Nanobody edits against a uracil DNA glycosylase superfamily protein from *Spirosoma*

Target, uracil DNA glycosylase superfamily protein (possibly one domain of it): MQEPFFEPWVGENYPSQAPKILVLGESHYGKPEWYTPAFTQYVVKDWALCQKGSSPFFTKIAKILLGKPYEWISLEEEHKLWNRVAFYNYVQQFVGDGPRMRPTPEMWAEAEEALDYVIAQLTPDIVIVTGKELGYHVGTFEKKYTGPAKFCYWTHPSARAFKKEDAVKAFDEAKNNYAK

Starting nanobody (VHH), the first parent: QVQLQESGGGLVQAGGSLRLSCAASERTFGIYAMGWFRQGPGKEREFAAAISWSGATTYYADSVKGRFTISRDNDKNTVYLQMNSLKPDDTAVYYCAASNSISLSRLVKDGKADYWGQGTQVTVSS

In silico complex, binder last:
């Protein structure tokens, strides 16, 4: 198993959760001087813990996981959520300067080995997959996967096509399957 | 703050066994990869063994492979080192190490731990 280059975010309360939830994003974008194992830590602190600002990606996820998809949530509530879950981006290299650049086939293959390692180490009960192209690649992994984790597939939370109702339904189904 | 406390060191005859324990403080969050390092007289601190958070992956220095076994109990936030077939060359201060990273290779290769214990003396007499 190959370890991920970007250290996954693991909330300080993640180990005590039931279910343990891992959230997968797709890719980091950035400049070569930002390429460090700690980059995902900075992304979460800046945009999920709002040290630089808010992000619809992180806020929409937090609302759904808190059971408040249509409500305003406080910074304290969002911080508590992100301290309960793990997060990382599936692709283990910077794809380019921005989201119009797409991962290469080699990047997708590398990412699959890293996911296997992360699941083995973090033992999530539910894996939330955020994006259609990401979902295609993780779905291929899931077909070979024999462990107990339940996979929950969403459209990208920042996409126009994202519907909270669909994400809530998929998450409810994953929770029900976990509880069985 | 997380603090690591080693125990189980002492004096033992060559060929004997010891079991080291290392317990984290009552604050238990964020400890993932754990391991043992040792520093013999006049030597630099060296890697001995490491274990991933899940326990699924272990790694050993060549000098201890087959004789030492690392294990952990996450309910107690404790890592153990079972040391068998001890030799005088195993005489060292043994340090517990823990990391906020799930990366075992960073702990093993670079000795990059976020927390270190105070050490426990193991002395192997001939």
């Amino acid at each position: 198993m190959q370890e991920p280059f970007f250290e996954p975010w693991v909330g300080e309360n993640y180990p005590s959760q039931a279910p343990k939830i891992l959230v997968l994003g797709e890719s980091h974008y950035g400049k070569p001087e930002w390429y460090t194992p700690a980059f995902t830590q900075y992304v979460v602190k800046d945009w999920a813990l709002c040290q630089k600002g808010s992000s619809p990606f992180f806020t929409k996820i937090a609302k759904i996981l808190l059971g408040k998809p249509y409500e305003w949530i406080s910074l304290e509530e969002e911080h508590k959520l992100w301290n309960r879950v793990a997060f990382y981006n599936y692709v283990q290299q910077f794809v380019g300067d921005g989201p119009r650049m797409r991962p290469t086939p080699e990047m997708w293959a590398e990412a699959e080995e890293a996911l296997d390692y992360v699941i083995a180490q973090l033992t999530p009960d539910i894996v939330i997959v955020t994006g259609k192209e990401l979902g295609y690649h993780v779905g291929t992994f899931e077909k070979k996967y024999t462990g107990p984790a339940k996979f929950c597939y969403w459209t990208h939370p920042s996409a126009r096509a994202f519907k909270k109702e669909d994400a809530v339904k998929a998450f409810d189904e994953a929770k029900n399957n976990y509880a069985k | 703050q997380v603090q690591l406390q080693e125990s189980g060191g002492g004096l033992v005859q060559a060929g004997g066994s010891l079991r080291l324990s290392c317990a984290a403080s009552e604050r238990t969050f964020g400890i993932y990869a754990m391991g043992w390092f040792r520093q013999g007289p006049g030597k630099e601190r060296e890697f001995a063994a490491a274990i991933s958070w899940s326990g699924a992956t272990t790694y050993y220095a060549d000098s201890v492979k087959g004789r030492f076994t690392i294990s952990r109990d996450n309910d107690k936030n404790t890592v153990y080192l079972q040391m068998n077939s001890l030799k005088p060359d195993d005489t060292a201060v043994y340090y517990c190490a823990a990391s906020n990273s799930i990366s075992l290779s960073r702990l093993v290769k670079d000795g990059k731990a976020d927390y270190w214990g105070q050490g426990t003396q193991v002395t192997v007499s001939s």

The structures and the changes in binding described here all come from computer models that predict and score interfaces; nothing was measured. Residue numbers count straight along each chain as shown, not by an antibody scheme.

1. The first candidate carried L104->V/S105->T, two neighbours in CDR3. In the parent, the backbone of L104 hydrogen-bonded to target E3, and S105 reached the same glutamate through both its backbone and its side chain. Predicted binding was reduced, and the parent stayed. The model gave no reliable placement for the variant, so its contacts cannot be read. Both edits are mild, and nothing here shows which one did the harm.

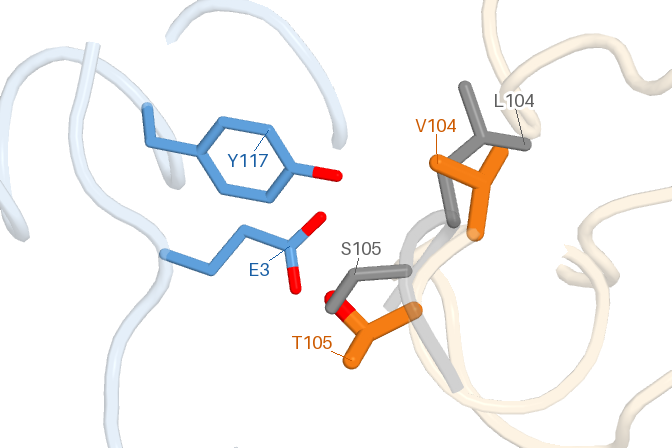
Close-up of L104->V and S105->T laid onto the parent's pose, with old side chains in gray, new ones in orange and target residues E3 and Y117 in blue. Here and below, any dashes link polar atoms that lie close in one sampled model; the text goes by what most predictions agree on, which may be fewer bonds.

2. The next candidate paired S54->T in CDR2 with I102->M in CDR3. S54 hydrogen-bonded to the backbone of target A120 and lay against Q121. I102 sat against target P8, Y117 and Q121, while its backbone hydrogen-bonded to E7 and Y117. Computed binding went down, and the parent was kept. With no trustworthy pose, the cause stays open; one possibility is that the longer, more flexible methionine filled the space around I102 less well.

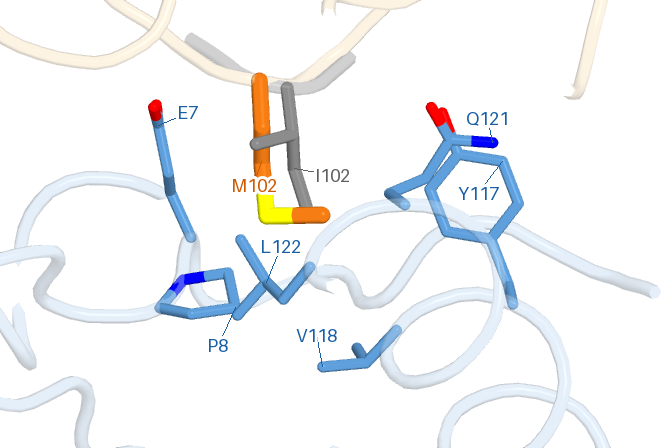
Close-up of I102->M with target residues E7, P8, Y117, V118, Q121 and L122.

3. Y32->W in CDR1 was combined with S52->V in CDR2. Y32 rested on target V10, and S52 hydrogen-bonded to target Q121. Predicted binding was unchanged, so the parent was not replaced. W32 spread over V10, Y14, P15 and L122, and V52 kept touching Q121 but without the hydrogen bond. Elsewhere, I102 lost its backbone hydrogen bond to E7 and its packing on Y117. The wider aromatic surface was probably offset by these losses.

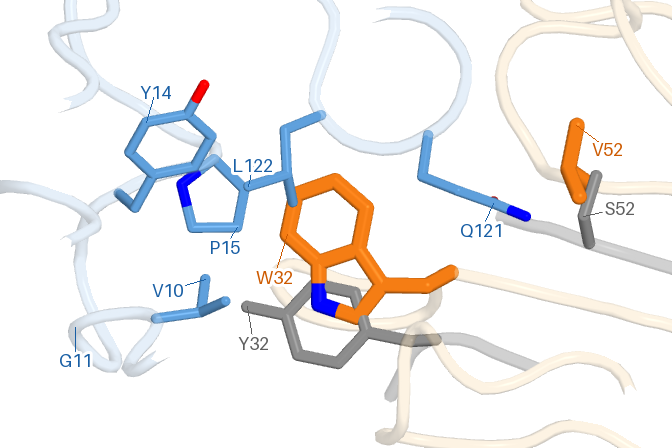
Close-up of Y32->W and S52->V with target residues V10, G11, Y14, P15, Q121 and L122.

4. F29->Q was a single edit in CDR1. The phenylalanine lay against target E12, a charged residue that offers little to a greasy ring. Predicted binding was improved, and this candidate became the parent. Q29 now lay against target P15, and Y32 gained contact with L122. A likely reason is that a polar side chain suited this spot better than a hydrophobic one.

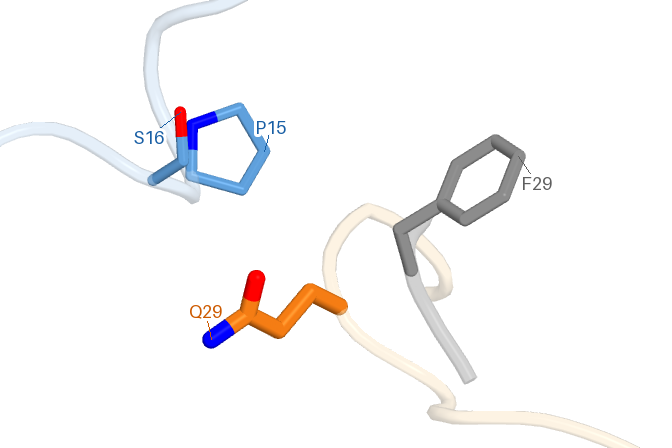
Close-up of F29->Q with target residues P15 and S16, the old binder laid onto the new pose.

5. I102->P changed the centre of CDR3. In the new parent, I102 packed against target P8, Y117, Q121 and L122, and its backbone hydrogen-bonded to Y117. The edit was expected to hurt binding badly, and the parent stayed. No dependable pose came back. Proline has no backbone NH to donate and restricts the chain, so it probably disturbed the loop as well as removing the isoleucine side chain.

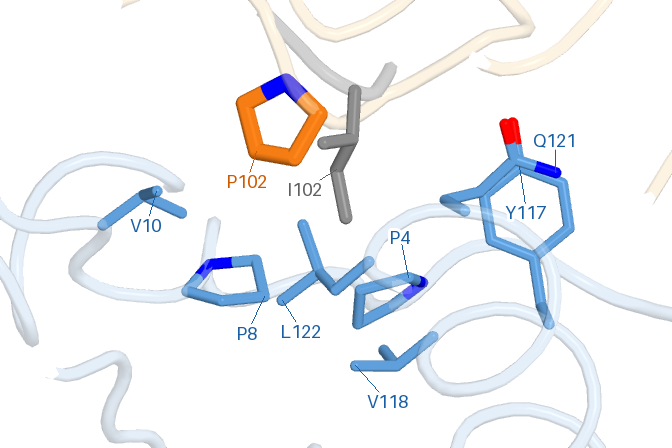
Close-up of I102->P with target residues P4, P8, V10, Y117, V118, Q121 and L122.

6. S52->R in CDR2 was tried with S105->T in CDR3. S52 made only slight contact with target Q121, while S105 hydrogen-bonded to target E3 through backbone and side chain. Computed binding did not move, and the parent was retained. R52 lay against Y117, and T105 kept both kinds of hydrogen bond to E3, as expected from a side chain that still has a hydroxyl. Against that, Y32 lost V10 and the backbone of L104 lost its hydrogen bond to Y117, which may have cancelled the gain.

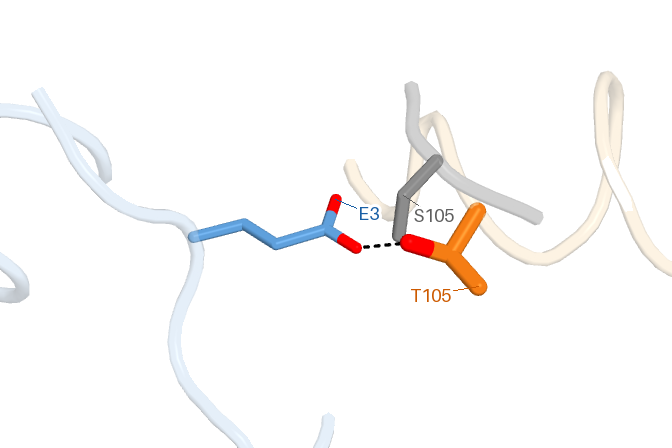
Close-up of S105->T with target residue E3.

7. S103->F/S105->R put two much larger side chains into CDR3. Both serines had hydrogen-bonded to target E3, S105 through its backbone as well. Predicted binding came out level with the parent, which stayed in place. F103 covered E3, P4, E7, P8 and Y117. R105 formed a salt bridge with E3 and hydrogen-bonded to the backbone of P4 and F5. The whole pose shifted, however, and Y32 lost both V10 and L122. The new CDR3 contacts were probably paid for at CDR1.

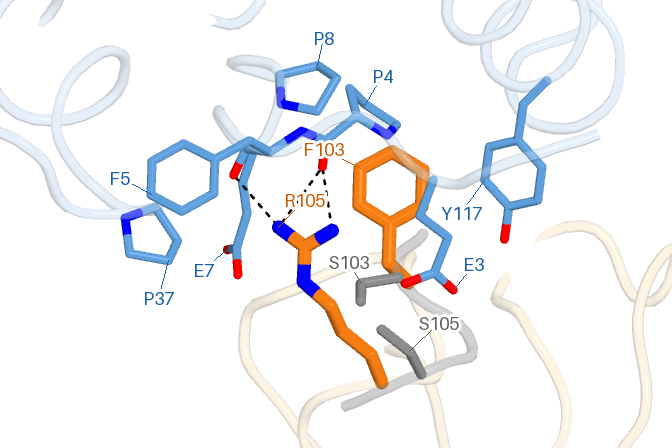
Close-up of S103->F and S105->R with target residues E3, P4, F5, E7, P8, P37 and Y117.

8. I102->T/L104->P altered two more CDR3 positions. I102 was the hydrophobic contact with target P8, Y117, Q121 and L122, and the backbone of L104 hydrogen-bonded to E3 and Y117. Predicted binding was reduced severely, and the parent was kept. The model could not place the variant with confidence. Threonine is smaller and more polar than isoleucine, and proline cannot donate a backbone hydrogen bond; either could be to blame, and the pair does not separate them.

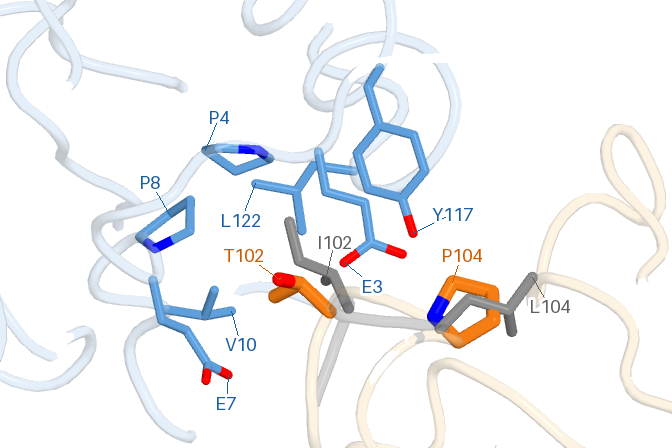
Close-up of I102->T and L104->P laid onto the parent's pose, with target residues E3, P4, E7, P8, V10, Y117 and L122.

9. Y32->M in CDR1 was joined with S101->K in CDR3. Y32 packed on target V10 and L122, and S101 hydrogen-bonded to target E7. The pair was expected to hurt strongly, so the parent stayed. Again there was no reliable pose. Methionine gives up the aromatic ring, whereas a lysine facing a glutamate is not an obvious charge problem, so Y32->M is the likelier culprit, though this candidate alone cannot prove it.

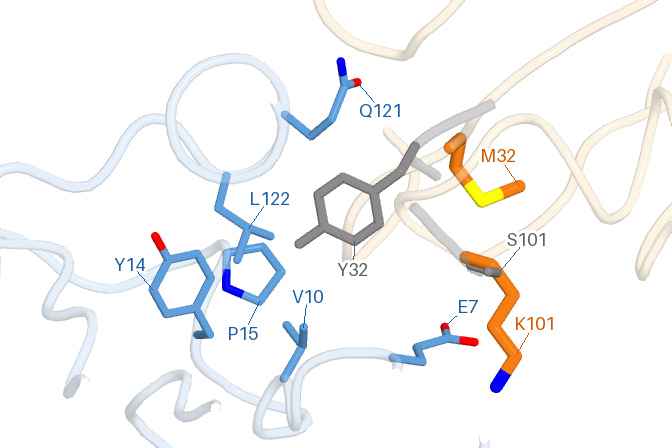
Close-up of Y32->M and S101->K laid onto the parent's pose, with target residues E7, V10, Y14, P15, Q121 and L122.

10. W53->K stood alone in CDR2. In this parent the tryptophan made only marginal contact with target Q121, despite its size. Computed binding went up by a large margin, and the candidate became the parent. K53 packed on Q121 and its backbone hydrogen-bonded there. S54 next door gained contact with A120 and hydrogen bonds to Q121 through both backbone and side chain; the backbone of L104 lost Y117. Removing a bulky, underused ring probably let this stretch of CDR2 sit closer to the target.

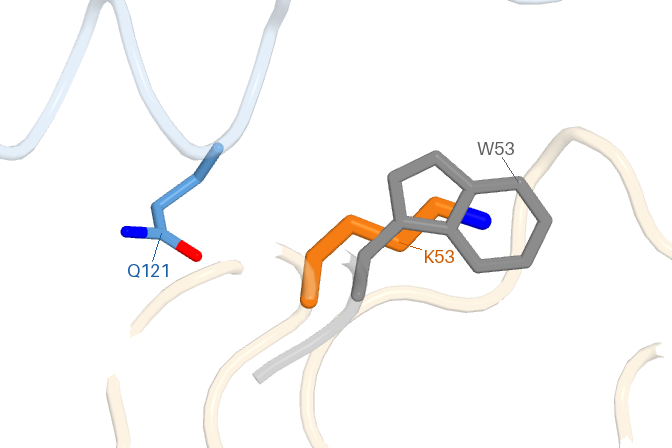
Close-up of W53->K with target residue Q121.

11. G30->D in CDR1 came with S54->R in CDR2. G30 just grazed target P15, while S54 now touched A120 and hydrogen-bonded to Q121 through backbone and side chain. Predicted binding fell sharply, and the parent stayed. No pose was good enough to interpret. Arginine is far larger than the serine it replaced at a close contact, so crowding is a fair guess, but G30->D may have contributed.

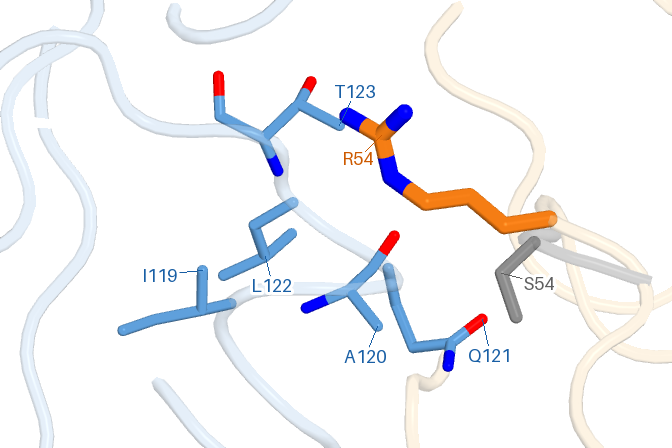
Close-up of S54->R laid onto the parent's pose, with target residues I119, A120, Q121, L122 and T123.

12. S103->T/S105->R returned to the CDR3 positions facing target E3. S103 hydrogen-bonded to that glutamate, and S105 did so through both backbone and side chain. The pair was predicted to help, and it became the parent. T103 lay against E3 and P4 and hydrogen-bonded to E7. R105 formed salt bridges with E3 and E7, hydrogen-bonded to the backbone of P4 and F5, and packed on P37. R106 gave up its own salt bridge with E7. A positive charge between two glutamates is the plausible gain, with the small T103 fitting beside it.

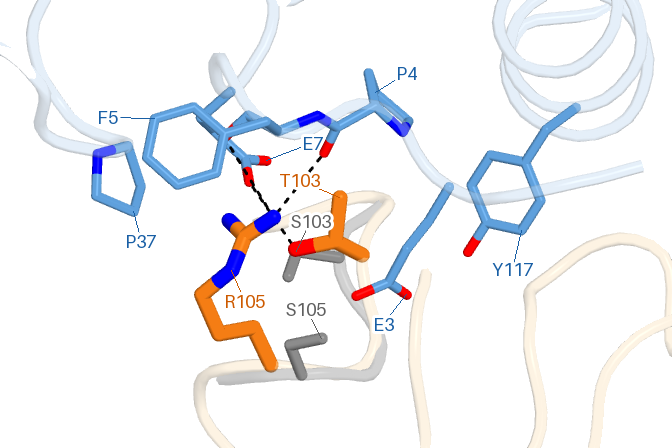
Close-up of S103->T and S105->R with target residues E3, P4, F5, E7, P37 and Y117.

13. S52->D in CDR2 was paired with I102->F in CDR3. S52 packed on target Y117. I102 touched P8, Y117, V118, Q121 and L122, with backbone hydrogen bonds to E7 and Y117. Predicted binding was much reduced, and the parent was kept. D52 hydrogen-bonded to Y117, and F102 added contacts with P4 and E7. But T103 lost P4 and its hydrogen bond to E7, and R105 lost its salt bridge with E7. The larger phenylalanine may have displaced these neighbours, although the effect of D52 cannot be separated.

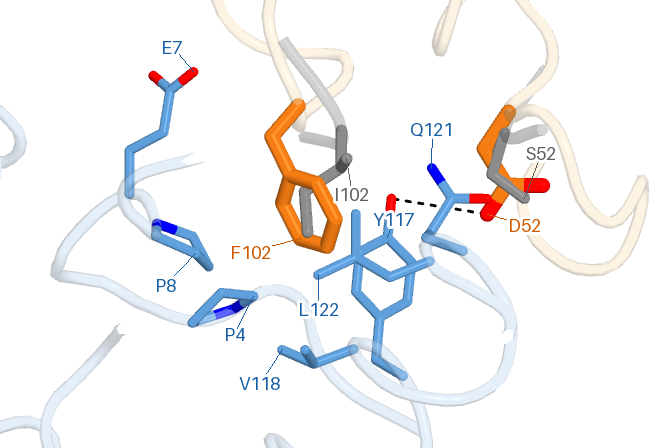
Close-up of S52->D and I102->F with target residues P4, E7, P8, Y117, V118, Q121 and L122.

14. S101->D was a single CDR3 edit at the residue hydrogen-bonding to target E7. Computed binding dropped heavily, and the parent stayed. The variant had no confident placement, but the chemistry suggests a cause: an aspartate facing a glutamate sets two negative charges against each other.

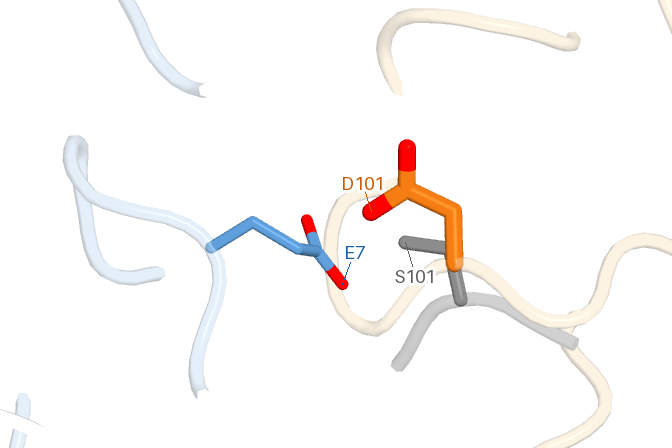
Close-up of S101->D laid onto the parent's pose, with target residue E7.

15. The last candidate combined A56->D in CDR2 with S101->K in CDR3. A56 only brushed target M1, and S101 hydrogen-bonded to target E7. Predicted binding was improved, and the candidate was carried forward. D56 made the same faint contact as before. K101 lay against E7, and the backbone of T103 gained a hydrogen bond to E7. Opposite charges at K101 and E7 are the likelier source of the gain, but A56->D was never tested alone.

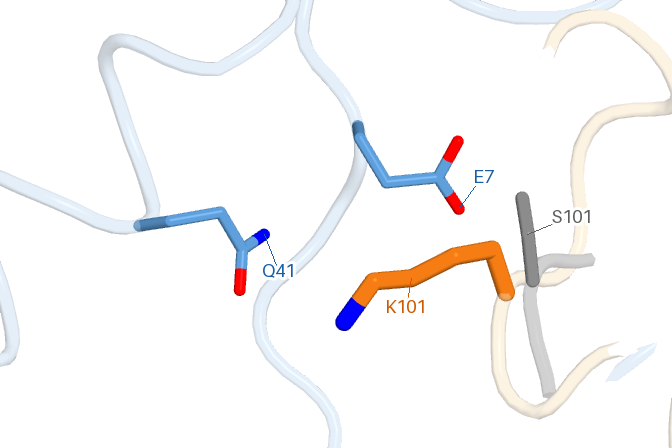
Close-up of S101->K with target residues E7 and Q41.

The best design overall was this last candidate, with F29->Q/W53->K/A56->D/S101->K/S103->T/S105->R relative to the start. Its predicted binding was far better than that of the starting nanobody.

Final nanobody: QVQLQESGGGLVQAGGSLRLSCAASERTQGIYAMGWFRQGPGKEREFAAAISKSGDTTYYADSVKGRFTISRDNDKNTVYLQMNSLKPDDTAVYYCAASNKITLRRLVKDGKADYWGQGTQVTVSS

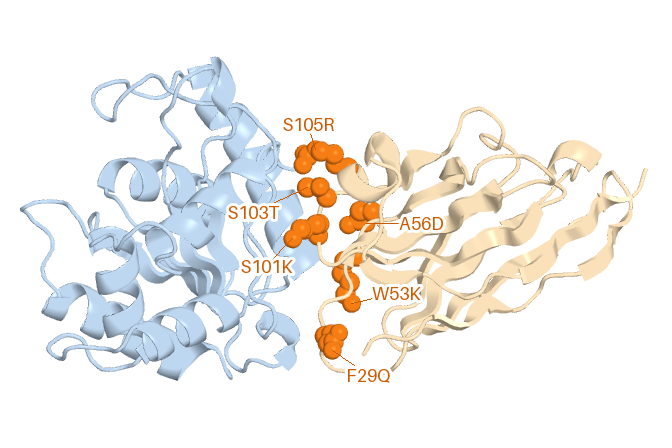
The whole final complex, with the target in pale blue, the binder in pale orange and the side chains that differ from the start as orange spheres.

What this target wants, as far as the predictions go, is a hydrophobic anchor flanked by polar and positively charged groups. Binder I102 is the anchor, set among target P8, Y117, V118, Q121 and L122. Methionine, proline, threonine and phenylalanine all came with losses there, though only proline was tested alone, so the predictions favor leaving isoleucine in place.

Around it, target E3 and E7 favor positive charge. Arginine at 105 was neutral beside F103 and helpful beside T103, in different parents, so a small hydroxyl side chain at 103 looks like the better partner. At 101, lysine appeared in both a failed and a successful pair, while aspartate alone was strongly unfavorable: avoid negative charge there.

In CDR2, lysine at 53 was favored over tryptophan, and S54 is best kept small, since both larger replacements came in losing pairs. Position 52 tolerated valine and arginine in paired edits. In CDR1, glutamine at 29 was favored over phenylalanine, and an aromatic residue at 32 looks safer than methionine, because tryptophan held level there. Proline is a poor choice at 102 and a suspect one at 104, where the backbone meets the target.